# Binder mutations against MOCS2B

The target is MOCS2B from Schistosomatidae, possibly a single domain of it.

Target sequence: MNAQYHTKISTEPIDCSSVFNLVRNASAGAISTFFGVTRKDDDDTNNKHGGVKALNYECYVKMAYAELEKIIQNSYKIWPSLIHVVVFHRHGLVPVGEISVAIAISSPHRKDSLEAVKFLIDSIKSHVPIWKKEIYEDGTSKWKRNRECFWQSEENKLGFINDYEIKSAK

Starting binder: FSNGPMTKEEVLANLRQVYATEKDSTARRDIKAAIEIVEAAEGELSDDAANEVMDLLESALKKASESNAGYIAPVAMHLSIY

Backbone model:
Amino acid sequence: MNAQYHTKISTEPIDCSSVFNLVRNASAGAISTFFGVTRKDDDDTNNKHGGVKALNYECYVKMAYAELEKIIQNSYKIWPSLIHVVVFHRHGLVPVGEISVAIAISSPHRKDSLEAVKFLIDSIKSHVPIWKKEIYEDGTSKWKRNRECFWQSEENKLGFINDYEIKSAK
Amino acid sequence: FSNGPMTKEEVLANLRQVYATEKDSTARRDIKAAIEIVEAAEGELSDDAANEVMDLLESALKKASESNAGYIAPVAMHLSIY
Repeated sequence: MNAQYHTKISTEPIDCSSVFNLVRNASAGAISTFFGVTRKDDDDTNNKHGGVKALNYECYVKMAYAELEKIIQNSYKIWPSLIHVVVFHRHGLVPVGEISVAIAISSPHRKDSLEAVKFLIDSIKSHVPIWKKEIYEDGTSKWKRNRECFWQSEENKLGFINDYEIKSAK
Repeated sequence: FSNGPMTKEEVLANLRQVYATEKDSTARRDIKAAIEIVEAAEGELSDDAANEVMDLLESALKKASESNAGYIAPVAMHLSIY
């Protein structure tokens, strides 16, 4: 058995048949997949531009490939029985209904490839320098805000308790 | 690389490292503008300010050295969701 992995970051539409064929193997009893698809946002008060028409994915390609290789190598360490791993990511414009990311992993039995697919997509979201801009029907655009983005002054984290303790000690 | 949530001081430390060492004048200008926006924020960045910073960081990444891209990309990932 010669385990292989394949990565591609490209502006071209993802060929799902190619992704599937790359992970087939006579020893694979399971192929597990994830497909990220551009969806139309639901109506909310912040979407006054007529809904999402497309996502524009930008990335730092060289660093993205390096991080993908690290993530894939880690998956083989966690699940040594994985056979083939494919990660294709599209960048540039990805219209509603089209695929932005395809992950396929083959393994002898389903548990390893199911767990590894989840690990890969979660790790890609956390470590690969890819980010997205929403393109709206009216032609305007905004970067998708990271909702966990916040900063606190170092003073707010430490200083409230420390300032209270200092004043009390007097 | 640290790709998790960042404090304001961590963001500024990364951007100031780039401003101090980057040779490309366009990238330096964009990073300086990003620093000024981040410094001016009293708390969390507004959505408009975060988007302006993201535009500047993406522009800087096109011109910056590979080593400096390692300081810029974590800030971009902190500000914008995959």

All structures and effects on binding here are computed predictions, not measurements.

## Design 1

Binder Glu58 lies against target Glu58 and Trp143. Which way does binding move with isoleucine in its place?

Predicted binding improves greatly, and this becomes the working design. Ile58 keeps both neighbours and adds target Trp131, while binder Lys62 gains a salt bridge to target Glu58. The mutation probably relieves charge repulsion and gives the tryptophans a nonpolar partner.

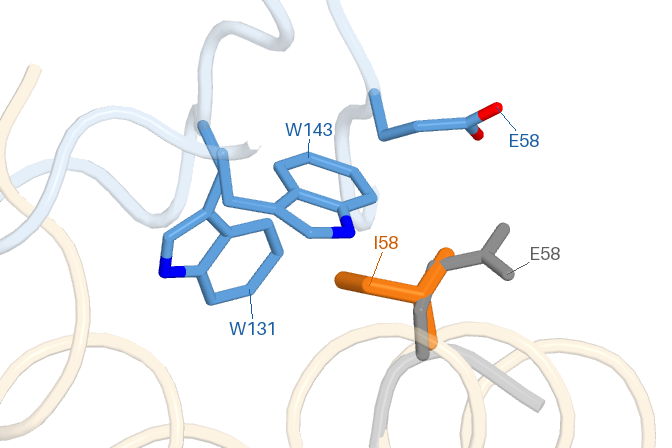
Isoleucine (orange) in place of binder Glu58 (gray), with target Glu58, Trp131 and Trp143 (blue). Throughout, dashed lines are the polar contacts of just the one model drawn; some don't hold up in repeat predictions, and the text doesn't count them.

## Design 2

Binder Glu44 touches target Phe150, and binder Met54 spans target Trp131 and Trp143. Would binding be better or worse with tryptophan in place of Glu44 and serine in place of Met54?

Far worse, the prediction says. Trp44 adds target Cys149 and Asn156, but Ser54 reaches only Trp143. Lost nonpolar packing is a plausible cause, though neither mutation is tested alone.

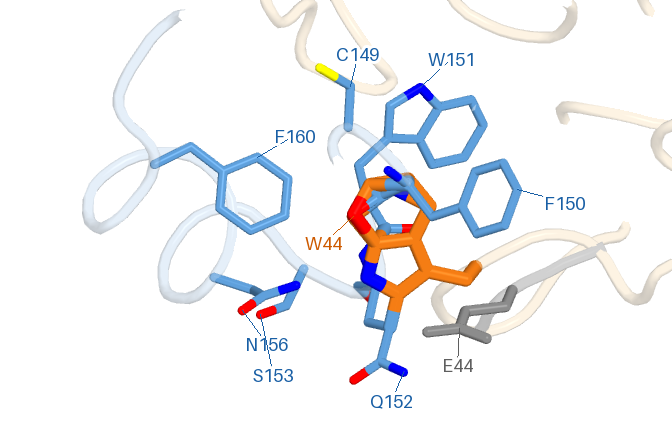
Tryptophan in place of binder Glu44, near target Cys149, Phe150 and Asn156.

## Design 3

Binder Gly43 and Ala76 make backbone hydrogen bonds to target Trp151 and Trp131, respectively. Is binding gained or reduced with asparagine in place of Gly43 and threonine in place of Ala76?

Sharply reduced, as modelled. Both keep their partners, but binder Leu61 loses target Tyr60 and binder Ala73 loses Trp131. Branched threonine may crowd this patch, or the loop may need glycine's flexibility.

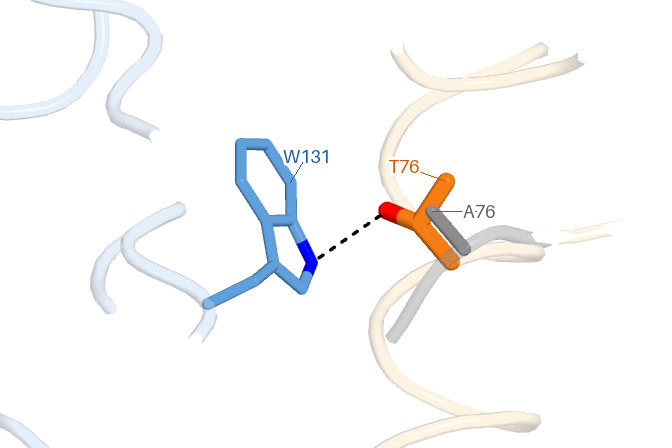
Threonine in place of binder Ala76, beside target Trp131.

## Design 4

Binder Thr7, in a loop, rests on target Gln152 and Ser153. How does binding shift with asparagine in its place?

No shift is predicted. Asn7 only grazes target Glu154 and Lys157, suggesting that threonine's contacts contribute little.

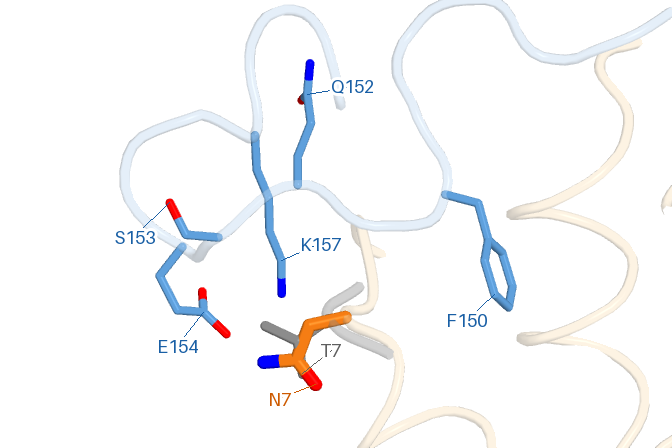
Asparagine in place of binder Thr7, near target Gln152, Ser153, Glu154 and Lys157.

## Design 5

Binder Ala50 touches target Arg145, His78 meets target Asn146 and Cys149, and Ile81 meets target Lys144 and Asn146. Would binding be better or worse with histidine in place of Ala50, tyrosine in place of His78 and tryptophan in place of Ile81?

Better, by prediction, and all three enter the working design. His50 stays on Arg145, Tyr78 adds a hydrogen bond to target Phe150's backbone, and Trp81 bonds to Asn146 and touches target Glu148. A closer fit to this target loop may help, but no single mutation can be credited.

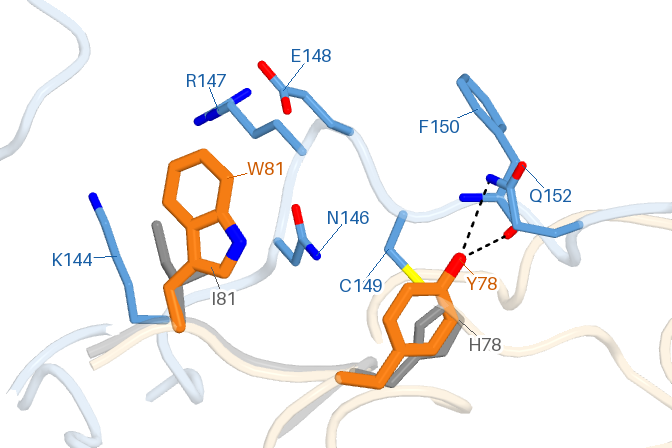
Tyrosine and tryptophan in place of binder His78 and Ile81, near target Asn146, Glu148 and Phe150.

## Design 6

Binder Asn3 hydrogen-bonds to target Ser126 and His127, and binder Ser80 to target Lys144's backbone. Is binding gained or reduced with serine in place of Asn3 and phenylalanine in place of Ser80?

Predicted binding is reduced. Ser3 keeps only His127. Phe80 lies against target Trp131, Lys132 and Lys144 but forfeits serine's hydrogen bond, and binder Trp81 and Tyr82 each lose a contact. The ring may disturb the binder's tail.

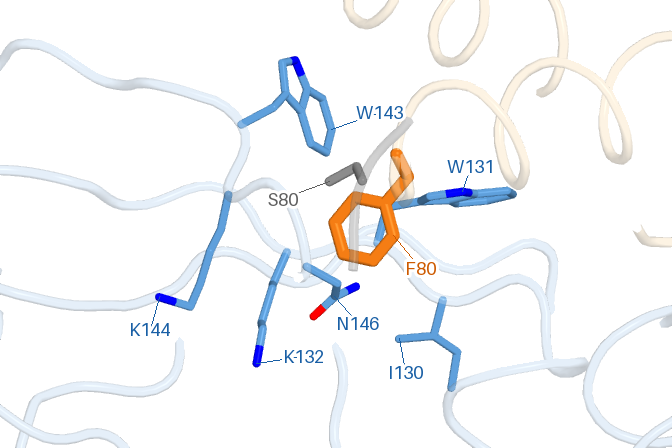
Phenylalanine in place of binder Ser80, near target Trp131, Lys132 and Lys144.

## Design 7

Binder Asp47 forms salt bridges with target Lys142 and Arg145. Which way does binding go with glutamine in its place?

Neither way, as computed. Gln47 touches Lys142 but loses both bridges, which may be worth little because water competes for the charges.

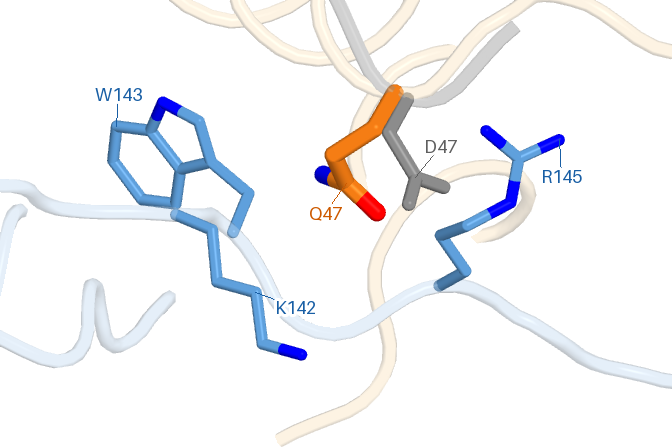
Glutamine in place of binder Asp47, near target Lys142, Trp143 and Arg145.

## Design 8

Binder Tyr78 contacts target Asn146, Cys149 and Phe150, while binder Ser80 bonds to target Lys144. Would binding be better or worse with asparagine in place of Tyr78 and phenylalanine in place of Ser80?

Worse, according to the model. Asn78 makes no lasting contact, and Phe80 again trades a hydrogen bond for packing. Either could loosen the tail's hold.

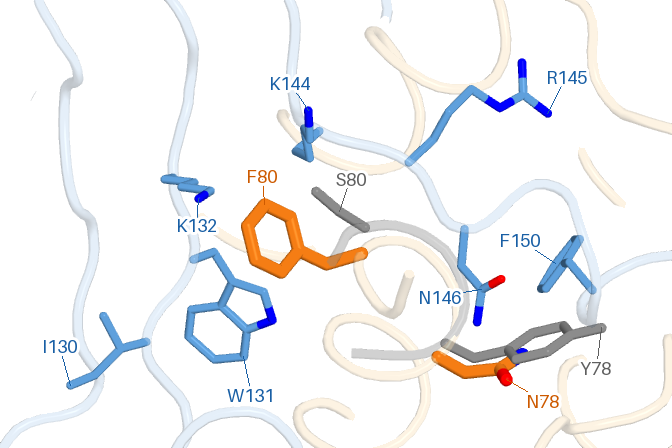
Asparagine and phenylalanine in place of binder Tyr78 and Ser80, near target Trp131, Lys144 and Asn146.

## Design 9

Binder Ile58 covers target Glu58, Trp131 and Trp143, while binder Tyr78 and Ser80 bond to the target backbone at Phe150 and Lys144. Is binding gained or reduced with leucine in place of Ile58, histidine in place of Tyr78 and alanine in place of Ser80?

Reduced, in the prediction. Leu58 keeps the same partners, His78 retains only target Cys149, and Ala80 scarcely meets the target. Losing serine's hydroxyl is a suspect shared with designs 6 and 8, though it never happens alone.

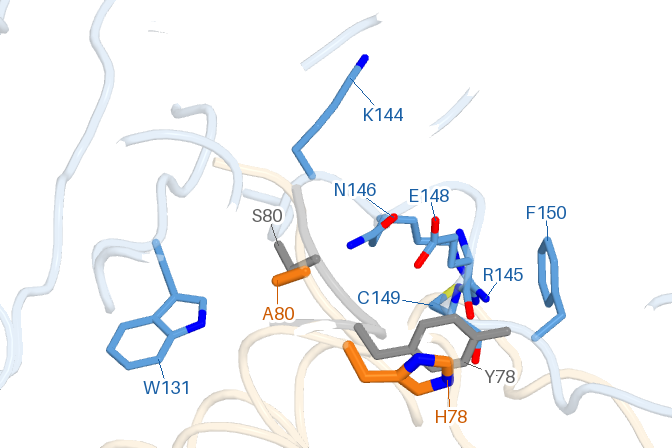
Histidine and alanine in place of binder Tyr78 and Ser80, near target Lys144, Cys149 and Phe150.

## Design 10

Binder Trp81 hydrogen-bonds to target Lys144 and Asn146 and touches target Glu148. How does binding shift with proline in its place?

Modelled binding improves, and Pro81 joins the working design. It touches only Asn146, while binder Phe1 gains backbone hydrogen bonds to target Glu67 and His127. The local contacts do not explain the gain; proline may stiffen the tail in a useful shape.

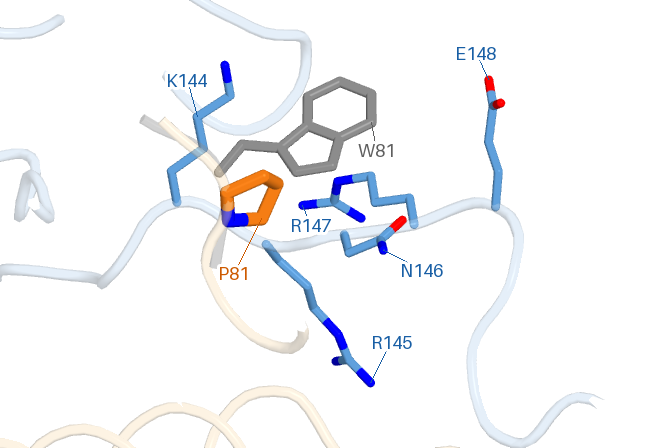
Proline in place of binder Trp81, near target Lys144, Asn146 and Glu148.

## Design 11

Binder Pro5 skims target Gln152 and Lys157, and binder Leu45 contacts target Arg145 and Trp151. Would binding be better or worse with phenylalanine in place of Pro5 and tyrosine in place of Leu45?

Neither; it is expected to be similar. Phe5 remains peripheral and Tyr45 preserves leucine's contacts, so position 45 seems to accommodate a ring.

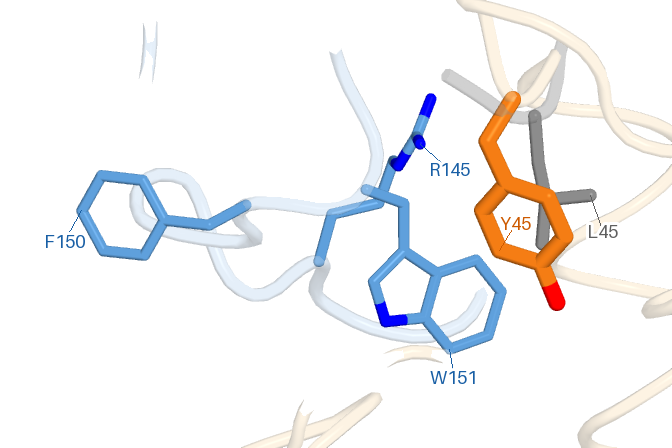
Tyrosine in place of binder Leu45, near target Arg145, Phe150 and Trp151.

## Design 12

Binder Gly70, in the fourth helix, has no stable target partner. Is binding gained or reduced with valine in its place?

Neither; predicted binding is essentially unchanged. Val70 also finds no partner, so it probably lies outside the interface.

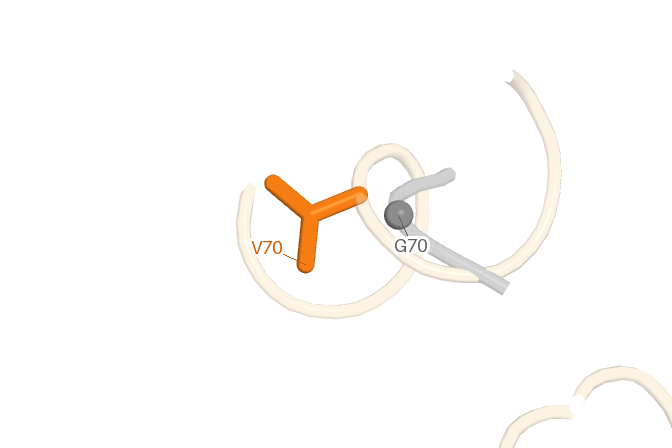
Valine in place of binder Gly70, with no target residue close enough to show.

## Design 13

Binder Asn3 bonds to the target backbone at Lys125 and Ser126, while binder Pro5 only brushes the target. Which way does binding move with leucine in place of Asn3 and tyrosine in place of Pro5?

Computed binding holds about level. Leu3 gives up those bonds and Tyr5 settles on nothing, suggesting that neither position is an essential anchor.

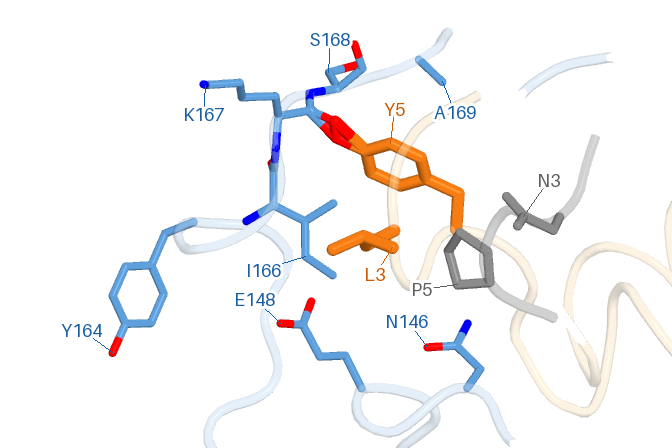
Leucine and tyrosine in place of binder Asn3 and Pro5, with target Asn146, Glu148 and Tyr164.

## Design 14

Binder Met54, in the third helix, rests against target Trp131 and Trp143. Would binding be better or worse with tryptophan in its place?

Much worse, as modelled. Trp54 touches both rings, but binder Phe1, Asn3 and Tyr82 lose contacts. The rigid, bulky side chain may shift the binder where flexible methionine fits.

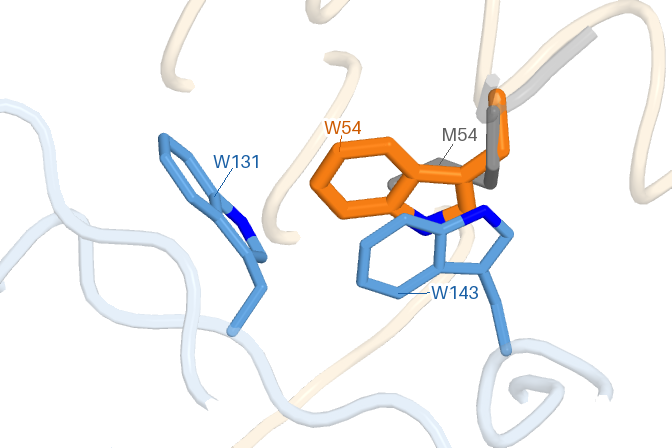
Tryptophan in place of binder Met54, beside target Trp131 and Trp143.

## Design 15

Binder Asp55 bonds to target Lys133 and Trp143, Leu61 touches target Trp131, and Tyr82 hydrogen-bonds to target His89. Is binding gained or reduced with glutamate in place of Asp55, alanine in place of Leu61 and phenylalanine in place of Tyr82?

Greatly reduced, by prediction. Glu55 keeps aspartate's bonds, but Ala61 falls short of Trp131, and Phe82 stays packed without the His89 bond. Either loss could be responsible.

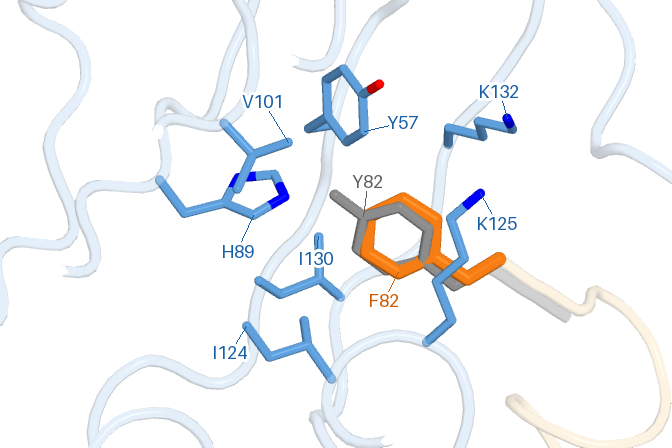
Phenylalanine in place of binder Tyr82, among target Tyr57, His89, Ile124 and Ile130.

## Design 16

Binder Leu45 contacts target Arg145 and Trp151, and binder Ala73 touches target Trp131. How does binding shift with phenylalanine in place of Leu45 and isoleucine in place of Ala73?

Predicted binding improves, and both enter the working design. Phe45 keeps leucine's contacts, while Ile73 adds target Tyr60 and Pro129. Fuller nonpolar packing is a likely reason, though the two mutations are not separated.

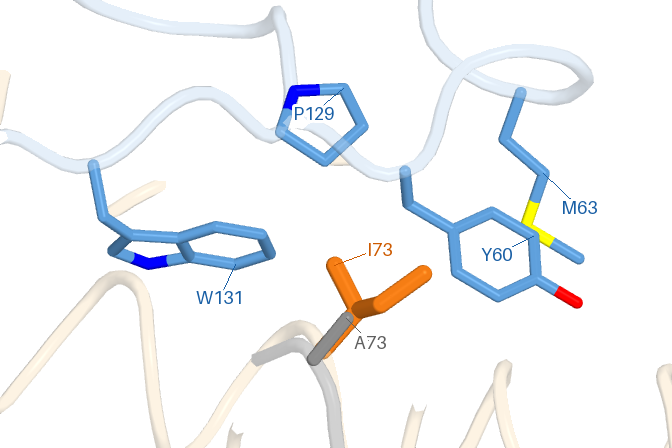
Isoleucine in place of binder Ala73, near target Tyr60, Pro129 and Trp131.

## What does this target want from a binder?

Design 16 is the best overall, predicted to bind far better than the start. It carries Phe45, His50, Ile58, Ile73, Tyr78 and Pro81.

Final sequence: FSNGPMTKEEVLANLRQVYATEKDSTARRDIKAAIEIVEAAEGEFSDDAHNEVMDLLISALKKASESNAGYIIPVAMYLSPY

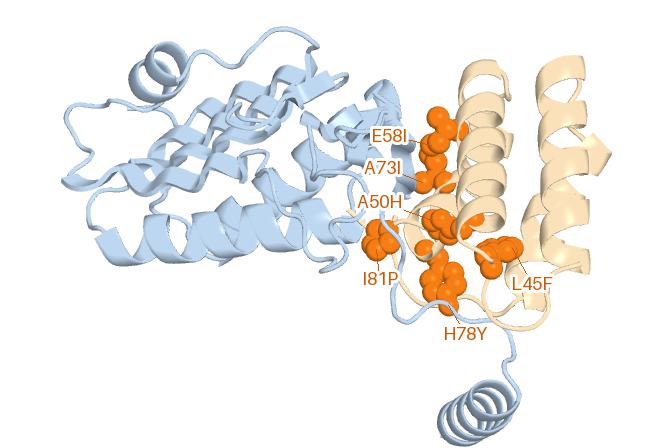
The final complex, with the target pale blue, the binder pale orange and the mutated side chains as orange spheres.

The predictions favor nonpolar side chains fitted around target Trp131, Trp143 and Tyr60. The clearest evidence is for isoleucine at binder position 58 and methionine at 54; binder Leu61, Ile73 and small Ala76 have support only from combined mutations. Position 45 accepts leucine or an aromatic ring against target Trp151.

Near the binder's end, they favor Pro81 and, less certainly, the hydroxyl-bearing Tyr78, Ser80 and Tyr82, facing target Cys149, Lys144 and His89. Binder positions 3, 5, 7, 47 and 70 appear more forgiving.

They disfavor an acid beside target Glu58 and tryptophan at binder position 54. Serine at 54, alanine at 61, threonine at 76 and phenylalanine at 80 also appear only in designs predicted to bind worse, though always alongside other mutations.